User: The target is a bacterial KTSC domain-containing protein.

Target sequence: MPSSVIRRFVYCPDNCELWVEFTTGRRYVYSDVPEEVANTFRAAFSKGIYFNTRIRDRFPYREVQHEERNPQATHS

Starting antibody Fv, numbered sequentially along each chain (H: heavy, L: light; target residues have no prefix): VH: QVQLVQSGAEVKKPGASVKVSCKASGYTFTSYGISWVRQAPGQGLEWMGWIRPKDGKTNYAQKLQGRVTMTTDTSTSTAYMELRSLRSDDTAVYYCARGFEYISLGAGLWGRGTLVTVSS VL: DIQMTQSPSSVSASVGDRVTITCRASQGIGQNLAWYQQKPGKAPKLLIYAADVLQSGVPSRFSGSGSGTDFTLTISSLQPEDFATYYCQQSSSGSRTFGGGTKVEIK

Advisor: Every structure and effect on binding here is a model's prediction, not a measurement.

User: If H:G33→A + H:E101→G + H:A107→D + L:V53→T went into the binder, would the complex be more or less stable?

Advisor: Far less stable, by prediction, so the starting design remains the parent sequence. Originally, H:G33 and H:E101 make backbone hydrogen bonds to N15 and R62, L:V53 rests against W19 and R27, and H:A107 has no lasting contact. The variant cannot be placed reliably on the target, and no single mutation can be blamed.

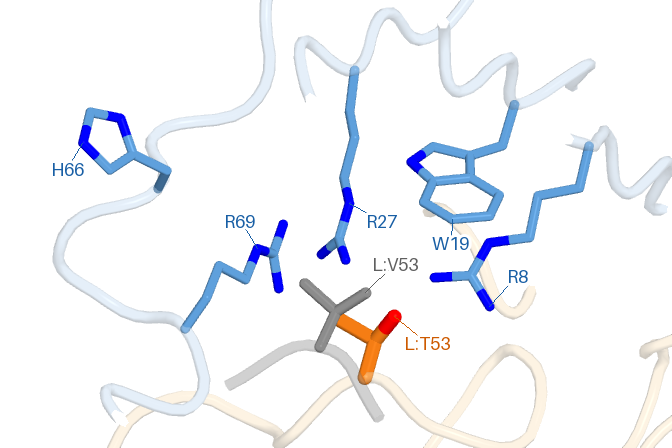
L:V53→T near R8, W19 and R27, with the old side chain gray, the new one orange and target residues blue. The close-ups each come from a single predicted structure, whose polar contacts are dashed; the text counts only contacts that most of the models share.

User: Is binding lower or higher after L:R96→S?

Advisor: Predicted binding is much lower, and the mutation is dropped. L:R96 in CDR-L3 forms a salt bridge with D14. Serine is short and uncharged, so losing that pairing probably explains why no convincing binding mode emerges.

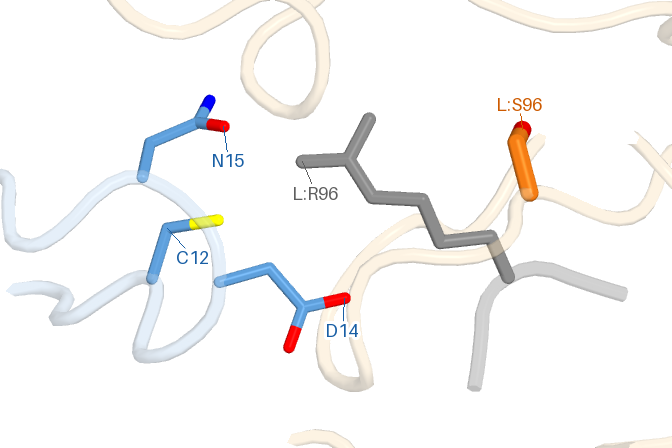
L:R96→S beside C12, D14 and N15.

User: Rank H:R52→P + H:K54→F + H:S104→R + L:G94→D against the parent sequence: which binds more strongly?

Advisor: The parent sequence, by a wide predicted margin, so it stays. H:R52 hydrogen-bonds to the P13 backbone and lies against D14 and C16, while H:K54 pairs with D32; the other two positions only graze the target. The variant's placement is uncertain. Removing two positive charges from CDR-H2 near acidic residues may contribute.

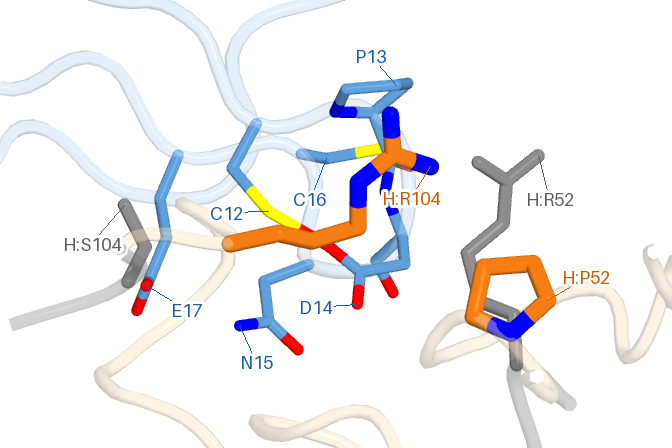
H:S104→R and H:R52→P overlaid on the earlier pose, near target residues C12 through E17.

User: Would H:S35→F + H:F100→L + H:I103→F + L:G94→R make the complex more or less stable?

Advisor: More stable in the model, and this variant becomes the parent sequence. H:I103 only skims the target, whereas phenylalanine settles against hydrophobic W19, V29 and V64. L:R94 turns a glancing contact with P13 into packing and adds a salt bridge to E35. Neither H:F35 nor H:L100 makes steady contact.

The binder also shifts: H:W50 moves from D14 to N15, H:R52 trades its P13 hydrogen bond for a D32 salt bridge, H:N59 meets D14, and H:G33 releases N15. H:F103 and L:R94 are plausible contributors, though neither is isolated here.

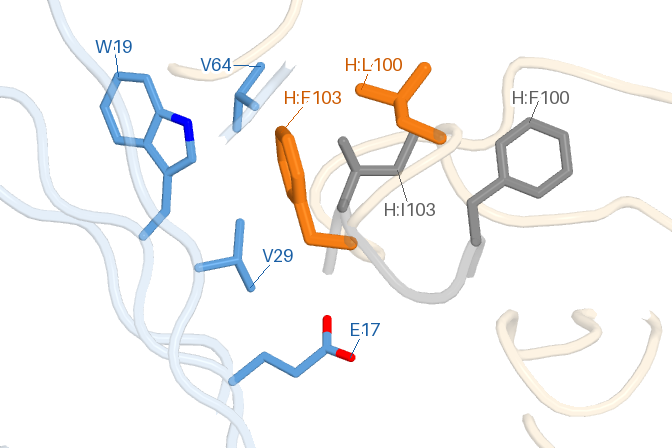
H:I103→F and H:F100→L with E17, W19, V29 and V64.

User: Does L:Y49→W lower or raise binding?

Advisor: It lowers predicted binding, so tyrosine stays. Either ring at this framework position lies against W19, but tryptophan shifts the pose. The larger ring may fit less comfortably, although the contacts alone do not explain the loss.

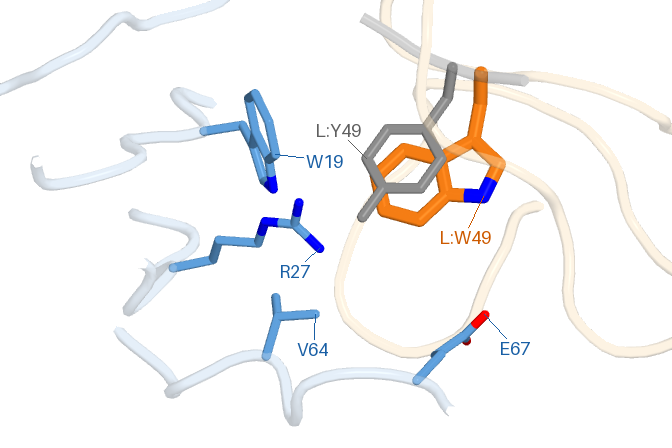
L:Y49→W with W19, R27, V64 and E67.

User: Which binds more strongly, H:F103→L + L:A50→L + L:S92→I + L:S93→G or the parent sequence?

Advisor: The parent sequence is predicted to be far stronger and is retained. There, H:F103 covers W19, V29 and V64, L:A50 touches W19 and makes a backbone hydrogen bond to R8, and both serines brush P13. The variant has no dependable pose. Leucine might crowd the space that L:A50 occupies, but four simultaneous changes leave the cause open.

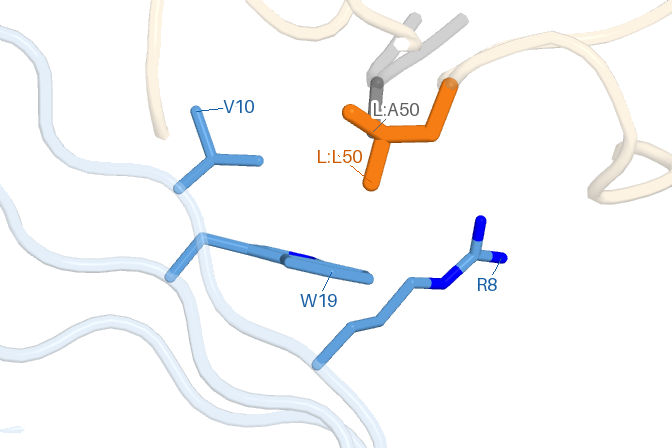
L:A50→L beside R8, V10 and W19.

User: With H:Y32→K, is the complex more or less stable?

Advisor: About equally stable, as computed, and the mutation is not carried forward. Neither residue holds a steady contact from this CDR-H1 position, which probably explains why such different chemistry matters so little.

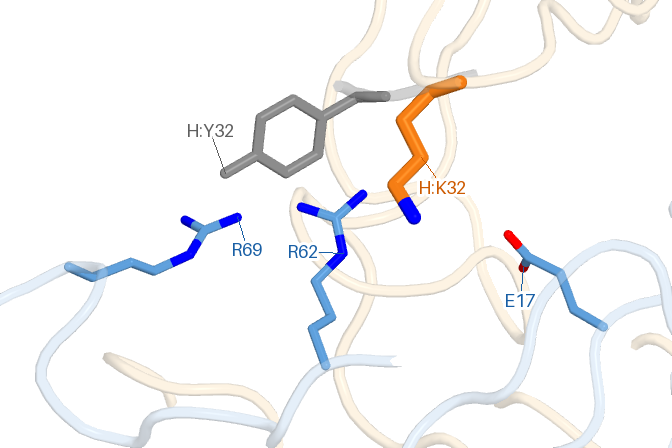
H:Y32→K with E17, R62 and R69.

User: Is binding lower or higher after H:S31→T + H:R52→H + H:Y102→I + L:A50→M?

Advisor: Much lower, the model predicts, so the parent sequence stands. H:S31 hardly reaches R62, but the others have clear roles: H:R52 pairs with D32, H:Y102 leans on R62 and V64, and L:A50 meets R8 and W19. No trustworthy arrangement emerges for the variant. A lost charge or added bulk beside W19 could each be responsible.

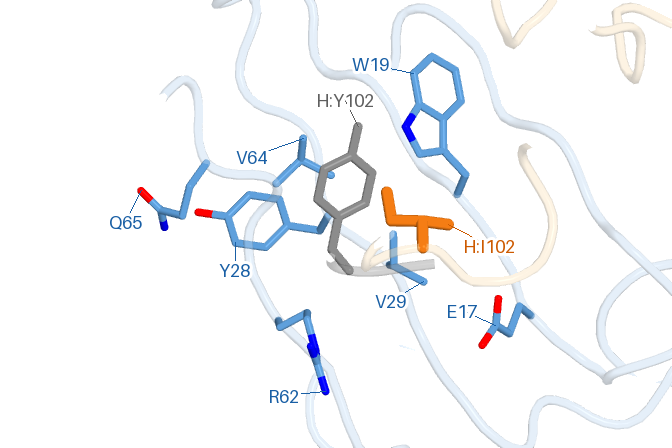
H:Y102→I overlaid on the earlier pose, near V29, R62 and V64.

User: How does L:N32→D rank against the parent sequence?

Advisor: The parent sequence is expected to bind far more strongly, so asparagine stays. L:N32 sits against V10 and hydrogen-bonds to the Y11 backbone, while the variant finds no reliable position. Aspartate has nearly the same shape, so the likely trouble is losing the amide's hydrogen-bond donor and putting a charge beside a hydrophobic residue.

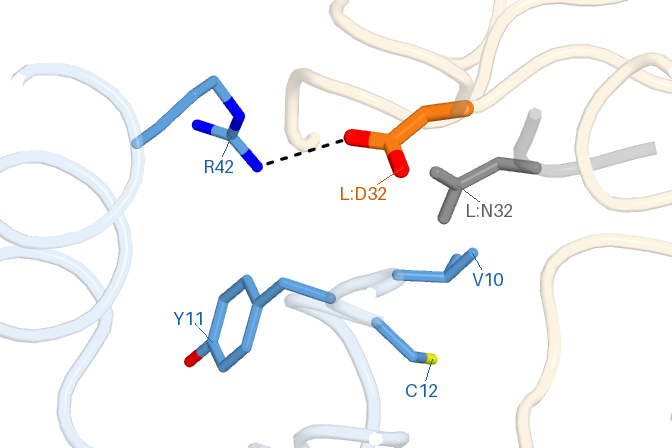
L:N32→D beside V10, Y11 and C12.

User: If L:S91→H went in, would the complex be more or less stable?

Advisor: Less stable in the prediction, and serine is kept. L:S91 lightly touches Y11, C12 and P13, whereas histidine presses against C12. A closer contact need not be favorable, and the ring may be too bulky here.

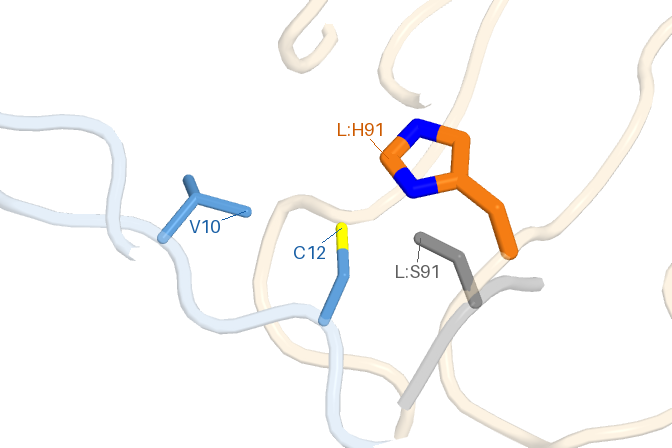
L:S91→H beside V10 and C12.

User: Is binding lower or higher with L:R96→K?

Advisor: Lower, as modelled, so arginine remains. Lysine preserves the D14 salt bridge but not the packing against it. H:N59 also leaves D14 and H:S104 loses hydrogen bonds to N15 and E17, although H:F103 gains contact with E17. Arginine's broad guanidinium group seems to offer something beyond charge.

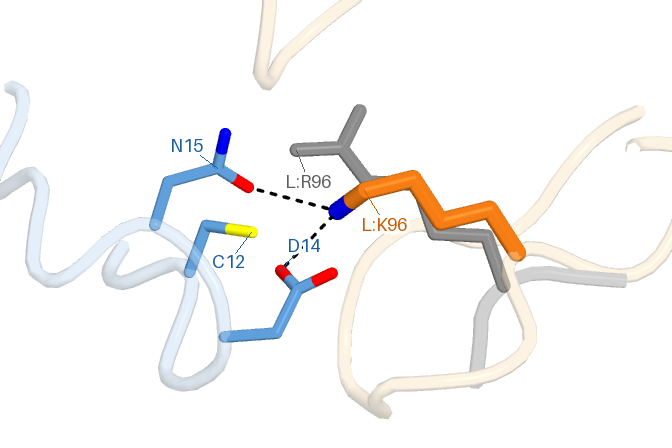
L:R96→K with C12, D14 and N15.

User: Rank H:W50→N + H:K57→W + H:Y102→L + H:F103→L against the parent sequence.

Advisor: They look equivalent in predicted strength, and the parent sequence is unchanged. Three aromatics give up their packing: H:W50 on N15, H:Y102 on R62 and V64, and H:F103 on W19, V29 and V64. H:S104 also loses its N15 hydrogen bond. In exchange, H:W57 lies against D14 and H:L103 makes a backbone hydrogen bond to N15. These gains may compensate, or the rings may be dispensable.

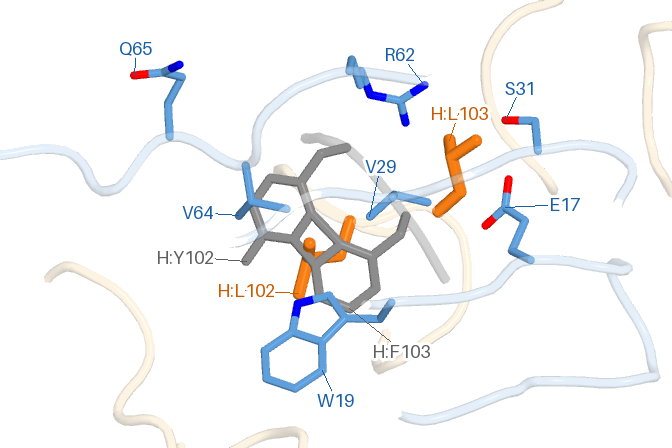
H:F103→L and H:Y102→L with W19, V29, R62 and V64.

User: Would L:V53→T alone leave the complex more or less stable?

Advisor: Less stable, according to the model, so valine stays. Threonine gains a hydrogen bond to R8 but gives up valine's packing against W19 and R27. The two are similar in size, suggesting that nonpolar surface is worth more here than the extra bond.

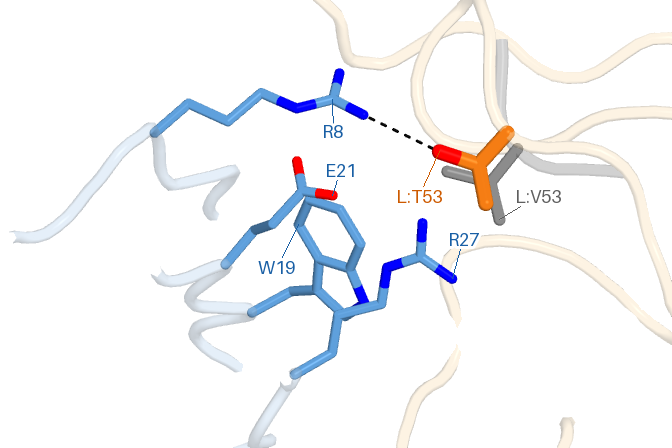
L:V53→T with R8, W19, E21 and R27.

User: Is binding lower or higher after H:S31→T + H:E101→G + H:F103→I + L:N32→I?

Advisor: Computed binding is lower, and none of these is kept. In a shifted pose, H:T31 hydrogen-bonds to R62 and touches E68, H:Y32 meets R62, and the like-charge encounter between H:E101 and E67 disappears. However, H:I103 makes a backbone hydrogen bond to E17 in place of the ring's hydrophobic contacts, and L:I32 keeps V10 but loses the Y11 bond. H:L105 also leaves V10 and C12, and H:N59 leaves D14. Together, the losses apparently outweigh the gains.

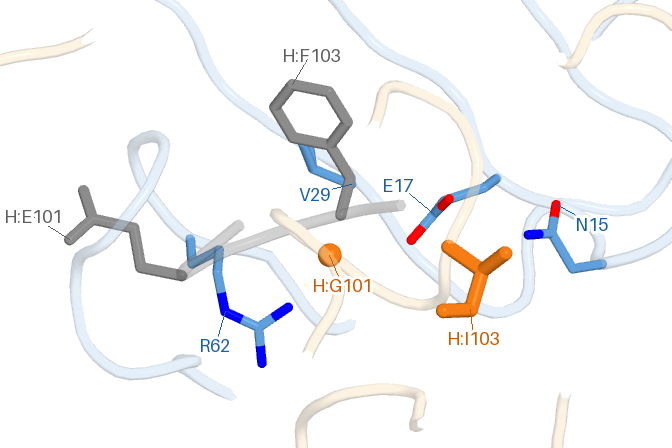
H:F103→I and H:E101→G near E17, V29 and R62, with the old binder overlaid on the new pose.

User: Which binds more strongly, the parent sequence or H:S31→I + H:Y32→V + H:L105→F + L:S91→T?

Advisor: The parent sequence, by a large computed margin, so it carries on. H:F105 touches V10, C12 and W19 just as leucine does, L:T91 only grazes C12, and neither new CDR-H1 residue holds a contact. So little changes that the contacts do not explain the drop.

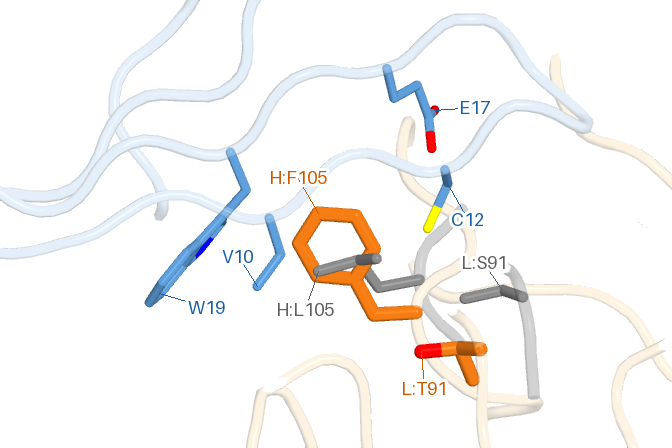
H:L105→F and L:S91→T with V10, C12, E17 and W19.

User: If L:R94→Y went in, would the complex be more or less stable?

Advisor: More stable, by prediction, and this variant becomes the parent sequence. Tyrosine keeps the P13 contact, extends onto D14 and replaces the E35 salt bridge with a hydrogen bond. H:W50 gains packing and a hydrogen bond at D14 as H:N59 withdraws. A flat ring with a polar tip seems to suit this target loop better than a flexible charged chain.

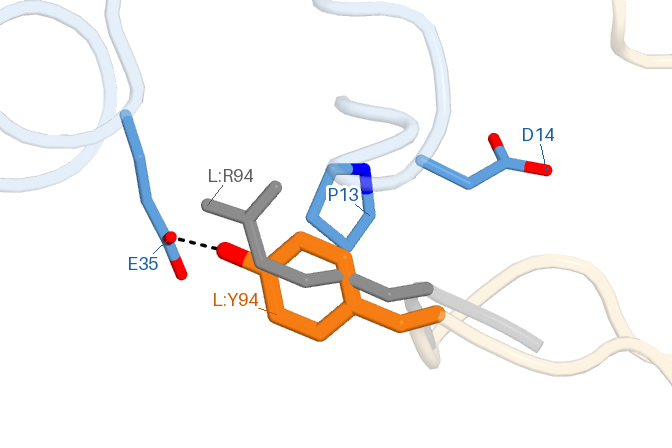
L:R94→Y beside P13, D14 and E35.

User: Does L:V53→I make binding lower or higher?

Advisor: Lower in the model, so valine is retained. Isoleucine still meets W19 and R27, but elsewhere H:W50 loses its hold on D14 and H:N59 returns there. The extra carbon may subtly alter how the binder sits, though that link is uncertain.

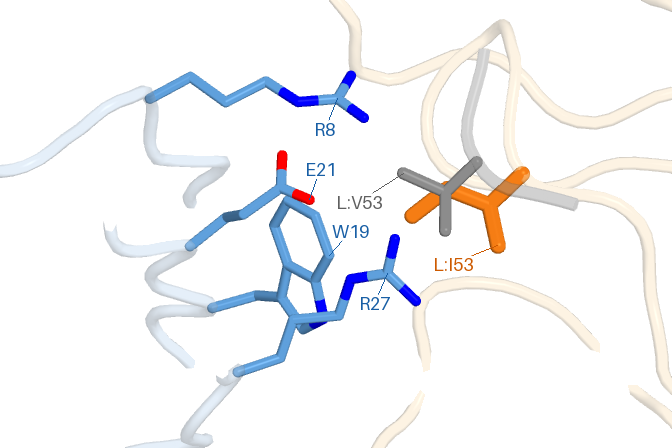
L:V53→I with R8, W19, E21 and R27.

User: Rank H:L100→E + H:F103→I + L:S93→G + L:Y94→G against the parent sequence.

Advisor: The parent sequence is predicted to bind far more strongly and is kept. Glycine removes L:Y94's contacts with P13 and E35 and barely reaches D14. H:I103 loses the V29 packing that phenylalanine provides, while H:E100 and L:G93 only skim R62 and D14, respectively. Losing the tyrosine and loosening CDR-L3 with glycines are plausible causes, but neither is isolated.

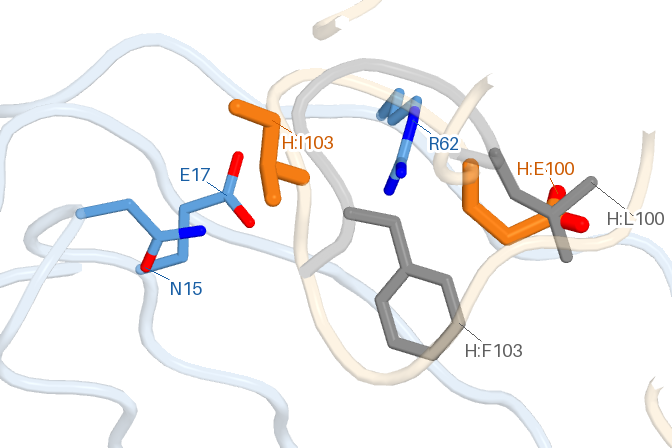
H:F103→I and H:L100→E near N15, E17 and R62, with the old binder overlaid on the new pose.

User: Which design is best overall?

Advisor: The one carrying H:S35→F + H:F100→L + H:I103→F + L:G94→Y. Its predicted binding is far better than the starting design's, and its interface is modelled with confidence.

Its sequence: VH: QVQLVQSGAEVKKPGASVKVSCKASGYTFTSYGIFWVRQAPGQGLEWMGWIRPKDGKTNYAQKLQGRVTMTTDTSTSTAYMELRSLRSDDTAVYYCARGLEYFSLGAGLWGRGTLVTVSS VL: DIQMTQSPSSVSASVGDRVTITCRASQGIGQNLAWYQQKPGKAPKLLIYAADVLQSGVPSRFSGSGSGTDFTLTISSLQPEDFATYYCQQSSSYSRTFGGGTKVEIK

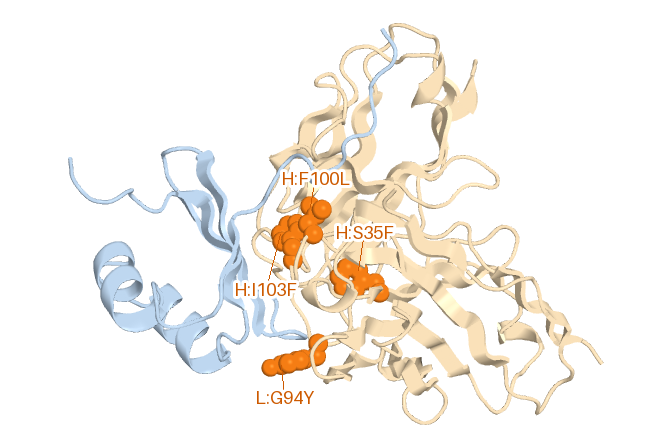
The whole final complex, with the target pale blue, the binder pale orange and side chains changed from the start as orange spheres.

User: What does this target want from a binder?

Advisor: The predictions favor a close hold on the loop around P13 and D14. Arginine does best at L:96, pairing with D14, and tyrosine at L:94, covering the loop while reaching E35. Beside W19, they favor tyrosine at L:49 and a compact, nonpolar valine at L:53. At V10 and Y11, they favor the neutral amide of L:N32.

Other modelled contacts lack single-mutation evidence: H:L105 on V10, C12 and W19, H:S104 bonding to N15 and E17, H:R52 pairing with D32, and L:Q31, L:A50 and L:D52 engaging R8. H:W50 and H:F103 also make contact, but appear replaceable in at least one combination.

The predictions argue against serine or even lysine at L:96, a negative charge at L:32, polarity at L:53, and extra bulk at L:49, L:53 or L:91, even where the mutation adds a contact.